# Point mutations in a minibinder against a radical SAM protein

The target was a radical SAM core domain-containing protein from Bacteroidales.

Target sequence: MITRCYLEITNVCNLSCVFCPKTERAKHTLTLDEFDALTSRLEGKVKFLYFHLMGEPFLHPLLPQFVLMARHKGFVPIITTNGTLLSRRADLLDALPHKIQISLHSHEGNAKENLAGYVDEVMAFSLEAARRGCVVVLRLWNEGGHNRQNDDILNLLALHVPRPWTERHDGWRLADNLYIENDNMFEWPDLQHATYDEQEVFCYALRNQIGVLVDGTVVPCCLDHNGDIALGNLFRHSLVDILASPRARALYDGFTSHTAVESLCQRCGYSAVSKRFRK

Starting minibinder sequence: MTREEHIEKLKELLEESHLDSHQYEMALEALGDDDFYDYLIKEYGGNDSEEEIQKALNFVLNHAKFYTRF

Computed backbone of the complex, before any changes:
């Protein structure tokens, strides 16, 4: 059962991170009417609504209104951000999503200066958001990649919330609703990449998730940044009809048999099978 | 152990794992999905040993983390 949707509210970003794939899609930012139309077709069909796929959600001028509309329609809104715009979005403190994920690895991935200033702004927002009941996750998802600042970041965080921290799976809990999470860097799939030789793969695309690009294009997962697997358009067709299409069924049935039938999935370095052998 | 006993044991361990509320809900969703659980058992068929239970738990935790990362 699909319980989550990645809804790209904008594909515009204020950064050019070295680890971020580029997209060839035209730049767009959802209007209120467009967001209302798309969320009306998702209402009652998915529970979690993530406000991104590509782009930076904090650039959206209507972000607080989108959070409130999503909650009114019964969604659980989740936002991921690069953390560079938090001081400009105090308005979001009165319209917090259920969870905010802050990609701290974005600072190093853009060769940004003033790490201490960045961490100070992140922590000012994060501590207040967590106090108001928003789950805040500070993410260092760059192990095996551009991670030279990670120890410095952790030491700076400790100035705001002194150690010891509660250990958890791949990270820590710093306080109520406030977490640090580590993970490995991964390569986004792209049709220009070489295929993987892996013969048995499994993915939860179309099993528990979908994506909706900023133009309404439905994609099978959060990693189809170019819309290479366009299943339909949610402005024009119901989600049920889109998921019943021959292409969507073939992808679903393919993974049931441990086979990636789509060219993009054959070039995806991220697999549920490879995740199972971590640790 | 039975499927029900195995799932209850994994739930107990998840409560001890200090997940955020979103990740915890994702982990519970996965354990309630027959396709996920059948794949879990196919890969970790020995559900009686402490080592196999820990491997199963790590698989569930990695699944929950993946589907909360983006």
């Amino acid at each position: 059962m699909i319980t989550r949707c990645y809804l790209e509210i904008t594909n515009v970003c204020n950064l050019s991170c070295v680890f971020c794939p580029k997209t060839e899609r035209a730049k767009h930012t959802l209007t209120l009417d467009e967001f209302d139309a798309l969320t009306s077709r998702l209402e009652g069909k998915v529970k979690f609504l993530y406000f991104h796929l590509m782009g930076e959600p904090f650039l959206h001028p209507l972000l607080p209104q989108f959070v409130l509309m999503a909650r009114h329609k019964g969604f659980v809104p989740i936002i991921t951000t690069n953390g560079t715009l938090l001081s400009r979005r105090a308005d979001l403190l009165d319209a917090l999503p259920h969870k905010i994920q802050i990609s701290l690895h974005s600072h190093e991935g853009n060769a940004k200066e003033n790490l201490a200033g960045y961490v100070d702004e992140v922590m000012a927002f994060s501590l207040e958001a967590a106090r108001r009941g928003c789950v805040v996750v500070l993410r260092l998802w760059n192990e095996g990649g551009h991670n030279r600042q990670n120890d410095d970041i952790l030491n700076l965080l400790a100035l705001h919330v002194p150690r010891p921290w509660t250990e958890r799976h791949d990270g820590w809990r710093l306080a109520d609703n406030l977490y640090i999470e580590n993970d490995n860097m991964f390569e986004w799939p792209d049709l220009q990449h070489a295929t993987y030789d892996e013969q048995e793969v499994f993915c939860y695309a179309l099993r528990n998730q979908i994506g909706v690009l900023v133009d309404g294009t439905v994609v099978p997962c959060c990693l189809d940044h170019n819309g290479d697997i366009a299943l339909g358009n949610l402005f024009r067709h119901s989600l049920v009809d889109i998921l019943a299409s021959p292409r969507a069924r073939a992808l679903y049935d393919g993974f049931t048999s441990h086979t990636a039938v789509e060219s993009l999935c054959q070039r995806c370095g991220y697999s549920a099978v490879s995740k199972r052998f971590r640790k | 152990m039975t499927r029900e006993e195995h799932i209850e044991k994994l739930k107990e361990l998840l409560e001890e794992s200090h997940l955020d509320s979103h990740q915890y809900e994702m982990a519970l969703e996965a354990l309630g999905d027959d396709d996920f659980y059948d794949y879990l058992i196919k890969e970790y068929g020995g559900n009686d040993s402490e080592e196999e239970i820990q491997k199963a738990l790590n698989f569930v935790l990695n699944h929950a983390k993946f589907y909360t990362r983006f």

All structures and binding effects described here were computed, and only experiments could confirm them.

## Met26Phe

Met26Phe, in the binder's second helix, left predicted binding about the same. Methionine lay against target Arg4 and Phe48, while phenylalanine kept Arg4 and exchanged Phe48 for Tyr204. One aromatic neighbour may simply have compensated for the other. The starting design remained the reference, the best design so far.

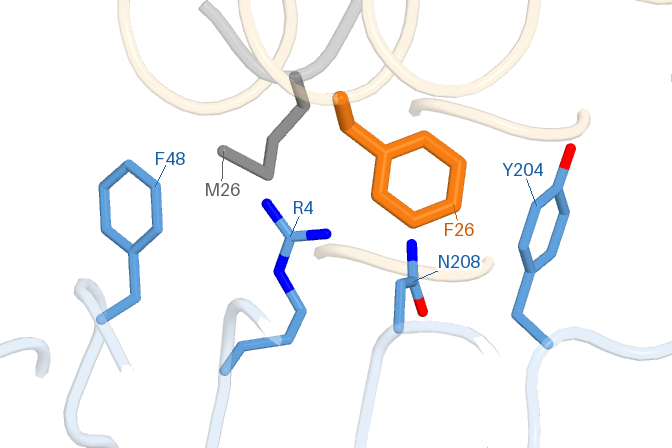
Met26Phe, with the old side chain gray, the new one orange, and target Arg4, Phe48 and Tyr204 blue. Only one of the repeated predictions is pictured each time, with dashes for its possible hydrogen bonds; the discussion ignores those that don't recur across predictions.

## Gln23Trp

The Gln23Trp mutant was a poorer predicted binder and was dropped. From helix 2, glutamine had hydrogen-bonded to target Arg168 and Glu181. Tryptophan instead leaned on Arg168, His169 and Tyr179 and bonded to the His169 backbone. The binder shifted, probably to accommodate the ring, and its Asp20 lost a salt bridge to target Lys99.

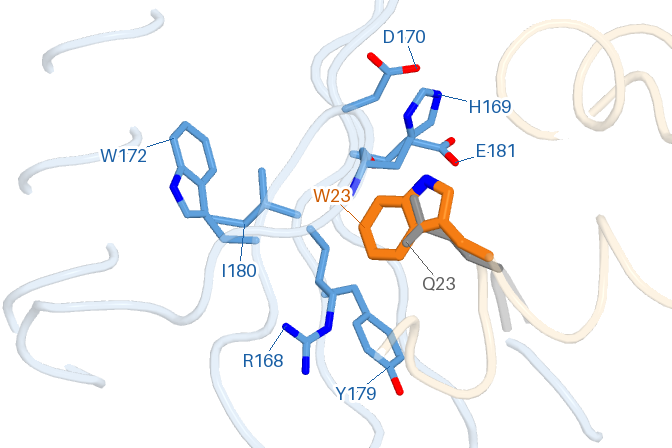
Gln23Trp near target Arg168, His169, Tyr179 and Glu181, with the old binder superimposed on the new pose.

## Leu19Phe

Leu19Phe, in the loop before helix 2, was predicted to diminish binding, so leucine stayed. Both side chains only grazed target Arg168 and Tyr179. Binder Met26 lost touch with target Phe48, but the local contacts offered no explanation.

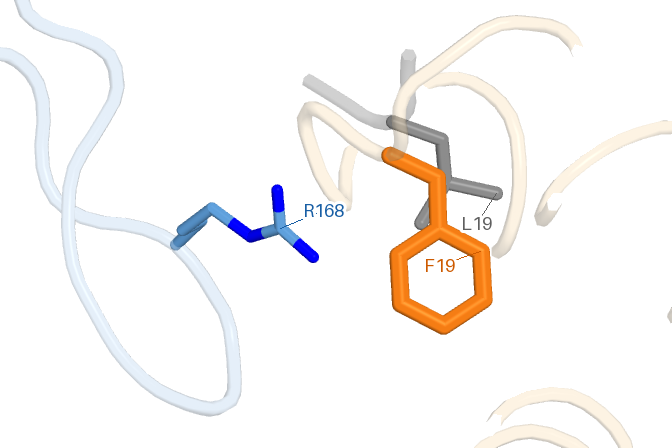
Leu19Phe beside target Arg168.

## Ser21Val

With Ser21Val, the modelled interaction got weaker, and the reference stood. Serine, at the start of helix 2, hydrogen-bonded to target His98, whereas valine could only rest against it. Losing the hydroxyl was a plausible cause, and neighbouring binder Asp20 also parted from target Val135 and Tyr179.

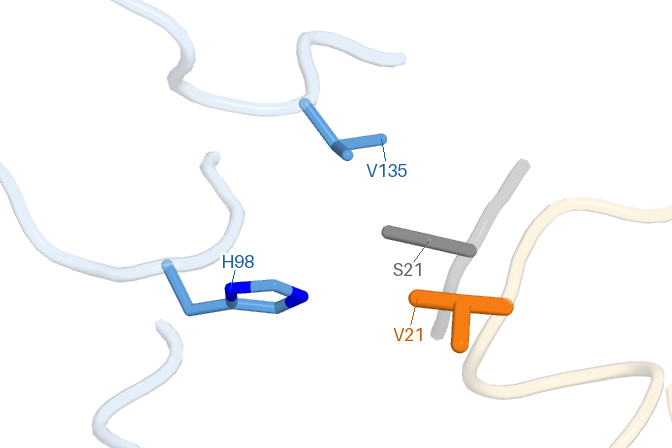
Ser21Val with target His98 and Val135.

## Asn62Tyr

Asn62Tyr, in helix 4, was predicted to boost binding, and this mutant became the reference. Asparagine had hydrogen-bonded to target His169, while tyrosine reached a patch formed by target Tyr270, Val273, Arg276 and Phe277. Covering that largely aromatic and nonpolar surface with a ring probably outweighed the lost bond.

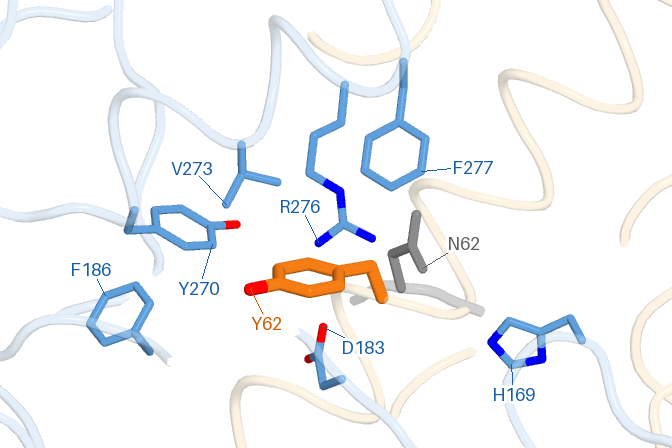
Asn62Tyr among target His169, Tyr270, Val273, Arg276 and Phe277.

## Leu61Ser

Adding Leu61Ser to the new reference gave a much poorer predicted binder, which was set aside. Leucine, in helix 4, had sat against target His169, and serine made no lasting target contact. The small polar residue probably cost nonpolar packing and may also have destabilized the helix.

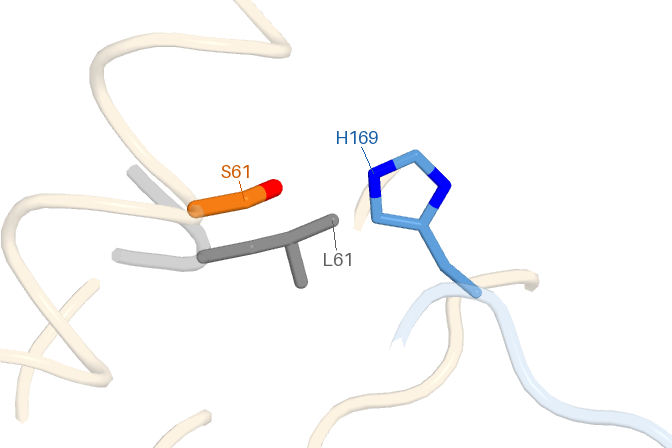
Leu61Ser next to target His169.

## Lys65Trp

The Lys65Trp mutant was expected to be a far weaker binder and was not kept. This helix 4 lysine formed salt bridges with target Asp170 and Asp183, bonded to the Asn182 backbone, and touched Trp141 and Glu181. Tryptophan hydrogen-bonded to Glu181 and lay against it and Asp183. A bulky, rigid ring seemed ill suited to these acidic surroundings.

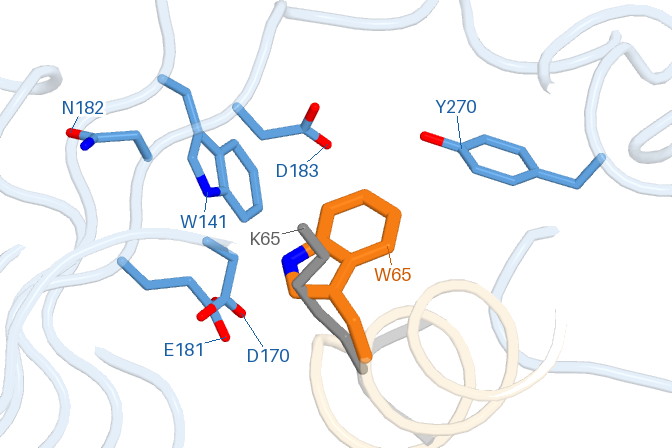
Lys65Trp with target Trp141, Asp170, Glu181, Asn182 and Asp183.

## Tyr39Phe

Tyr39Phe weakened the modelled interaction, so helix 3 kept its tyrosine. Either ring contacted target Phe202 and His258, leaving the hydroxyl's value unexplained. Elsewhere, binder Tyr44 and Lys55 lost their respective contacts with target Ser274 and Arg278.

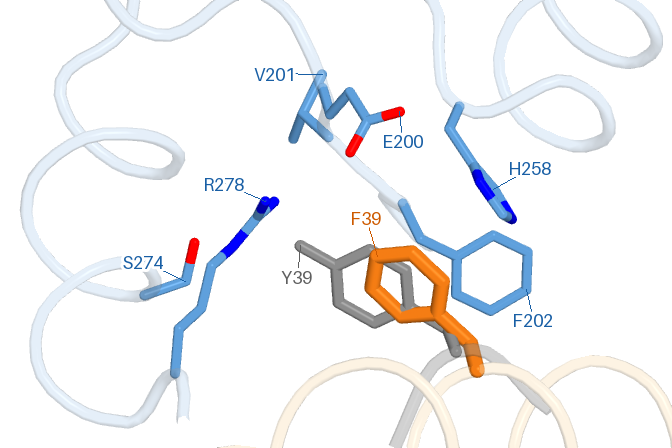
Tyr39Phe near target Glu200, Phe202 and His258.

## Asp20Tyr

Asp20Tyr produced a poorer predicted binder and went no further. In the loop before helix 2, aspartate paired with target Lys99 and touched Val135 and Tyr179. The uncharged tyrosine gave up that salt bridge, meeting Arg168, Tyr179 and the Ile180 backbone instead. The pose shifted, and binder Ser21 lost its bond to target His98, suggesting that aspartate helped position this segment.

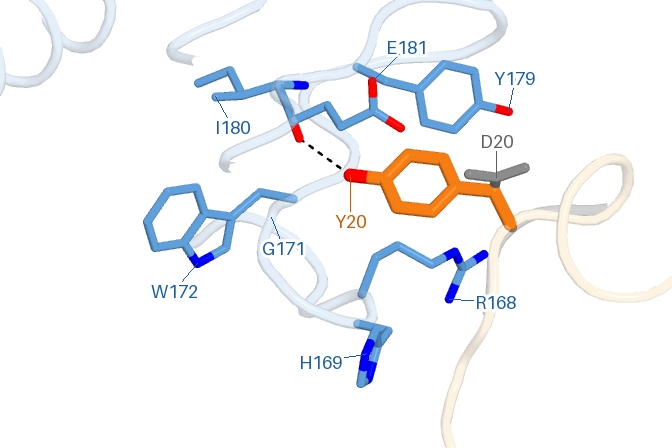
Asp20Tyr near target Arg168, Tyr179 and Ile180, with the old binder overlaid on the new pose.

## Leu61Tyr

Leu61Tyr was predicted to diminish binding sharply, and leucine was retained. Tyrosine preserved the contact with target His169 and added Asp170, so lost contact at this position could not be the reason. Together with the serine mutant, this suggested a need for a medium-sized aliphatic residue, perhaps for the binder's own packing.

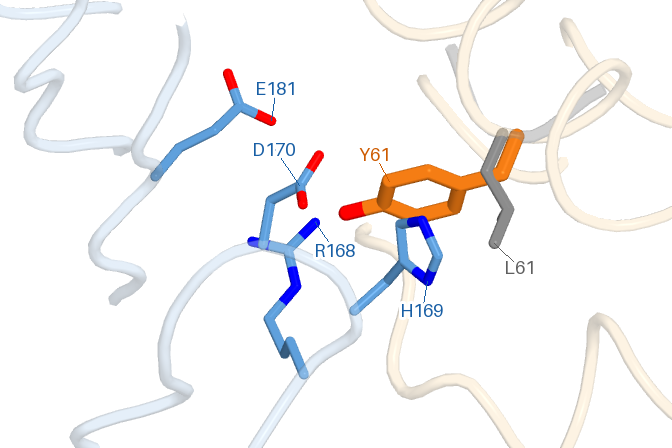
Leu61Tyr beside target His169 and Asp170.

## Lys65Leu

The modelled interaction got stronger with Lys65Leu, which joined Asn62Tyr in the reference. Leucine gave up the salt bridges to target Asp170 and Asp183 and had no persistent target partner, so those bridges were apparently dispensable. The benefit may have been indirect: leucine favors helices without tryptophan's bulk, and nearby binder Tyr62 now touched target His169 and hydrogen-bonded to its backbone.

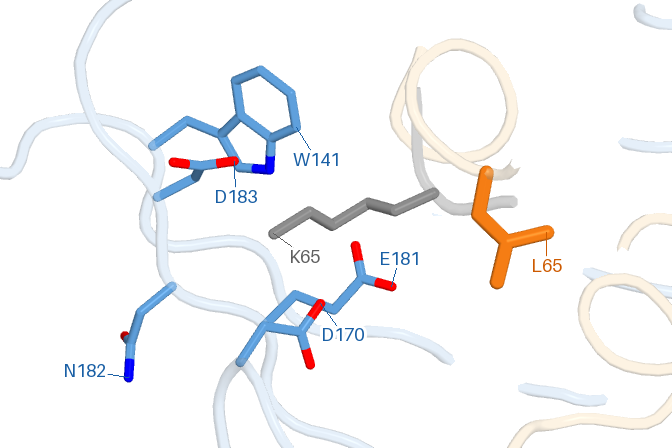
Lys65Leu with target Trp141, Asp170, Glu181 and Asp183.

## Glu43Gln

Glu43Gln, in helix 3, made no appreciable difference to predicted binding and was not adopted. Glutamate formed a salt bridge with target Arg278 but sat near the like-charged Glu200. Glutamine hydrogen-bonded to Arg278, so relief from repulsion may have balanced the lost charge pair.

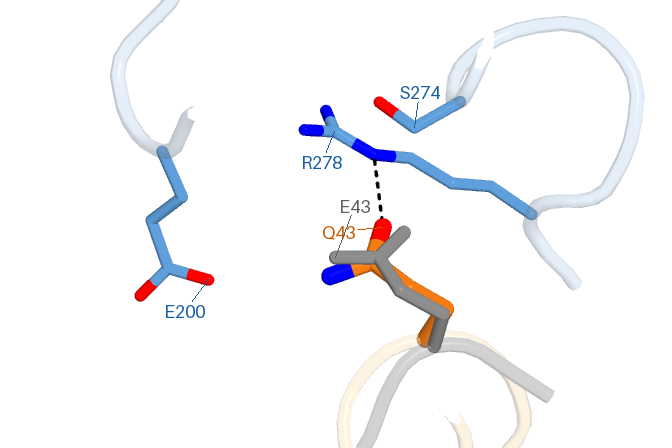
Glu43Gln near target Glu200, Ser274 and Arg278.

## Leu14Val

The Leu14Val mutant was a much poorer predicted binder, leaving the reference unchanged. Neither residue at this helix 1 position consistently touched the target. Valine is shorter and less comfortable in helices, so it may have disturbed the binder's fold. Consistent with an indirect effect, binder Met26 lost target Phe48, and binder Tyr62 lost target His169.

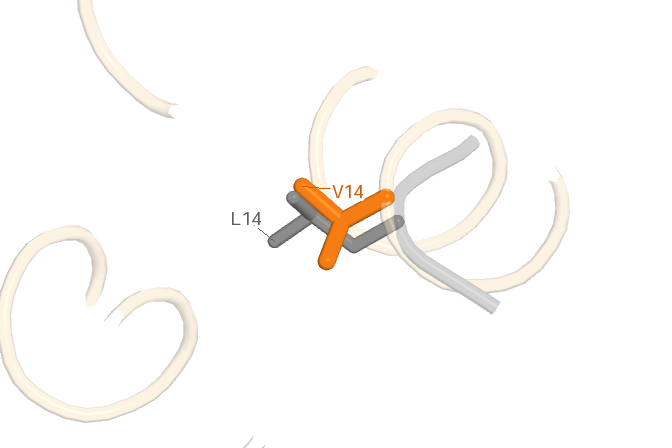
Leu14Val, with no target residue near enough to be drawn.

## Tyr62Asp

With Tyr62Asp, the design was expected to be a far weaker binder, and tyrosine stayed. The ring had contacted target His169 and Phe277. Aspartate still hydrogen-bonded to His169 and touched Phe277, but it brought a negative charge close to target Asp170. Repulsion and the smaller surface probably both contributed, in keeping with tyrosine's earlier advantage over asparagine.

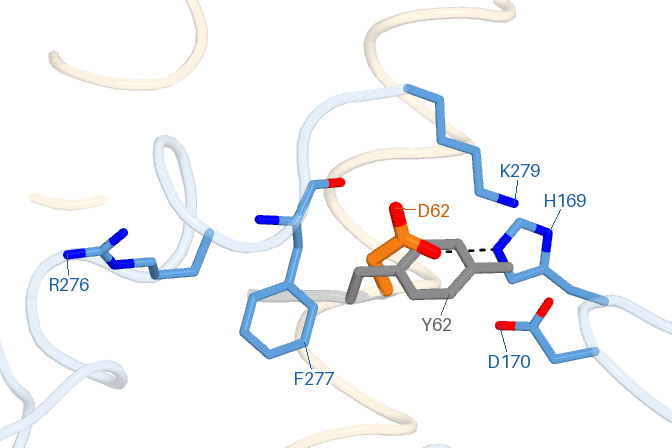
Tyr62Asp with target His169, Asp170 and Phe277.

## The design with Asn62Tyr and Lys65Leu

The best design overall carried Asn62Tyr and Lys65Leu. It was a better predicted binder than the starting design, and its interface was modelled with confidence.

Final sequence: MTREEHIEKLKELLEESHLDSHQYEMALEALGDDDFYDYLIKEYGGNDSEEEIQKALNFVLYHALFYTRF

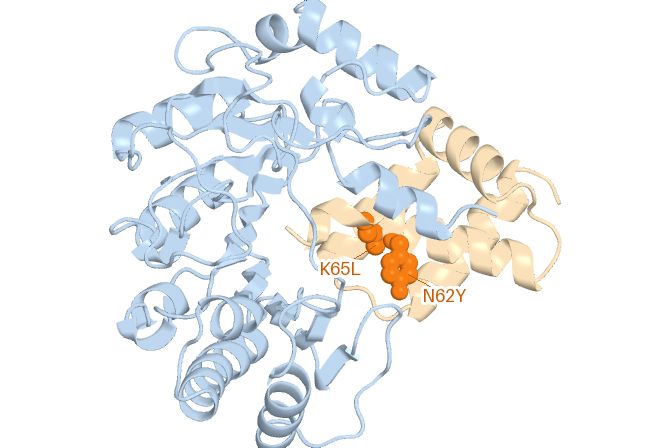
The whole final complex, with the target pale blue, the binder pale orange, and the Asn62Tyr and Lys65Leu side chains as orange spheres.

## What this target wants from a binder

Around the start of helix 2, the predictions favored compact polar side chains with specific partners: Asp20 for target Lys99, Ser21 for target His98, and Gln23 for target Arg168 and Glu181. In helix 4 they favored leucine at 61, tyrosine at 62 against target His169 and Phe277, and leucine over lysine or tryptophan at 65.

Aromatic residues supplied much of the remaining interface. Binder Phe36 and Tyr39 met target Phe202, binder His22 lay against target Phe48 and Tyr50, and binder Phe66, Tyr67 and Phe70 covered a surface including target Phe186, Trp188, Leu223 and Tyr270. Of these binder positions only 39 was varied, and tyrosine was preferred to phenylalanine. Position 26 tolerated phenylalanine, and 43 tolerated glutamine.

The predictions argued against bulky rings at 19, 20, 23, 61 and 65, valine at 21, a negative charge at 62, and shortening Leu61 or Leu14, even though the latter had no steady contact with the target.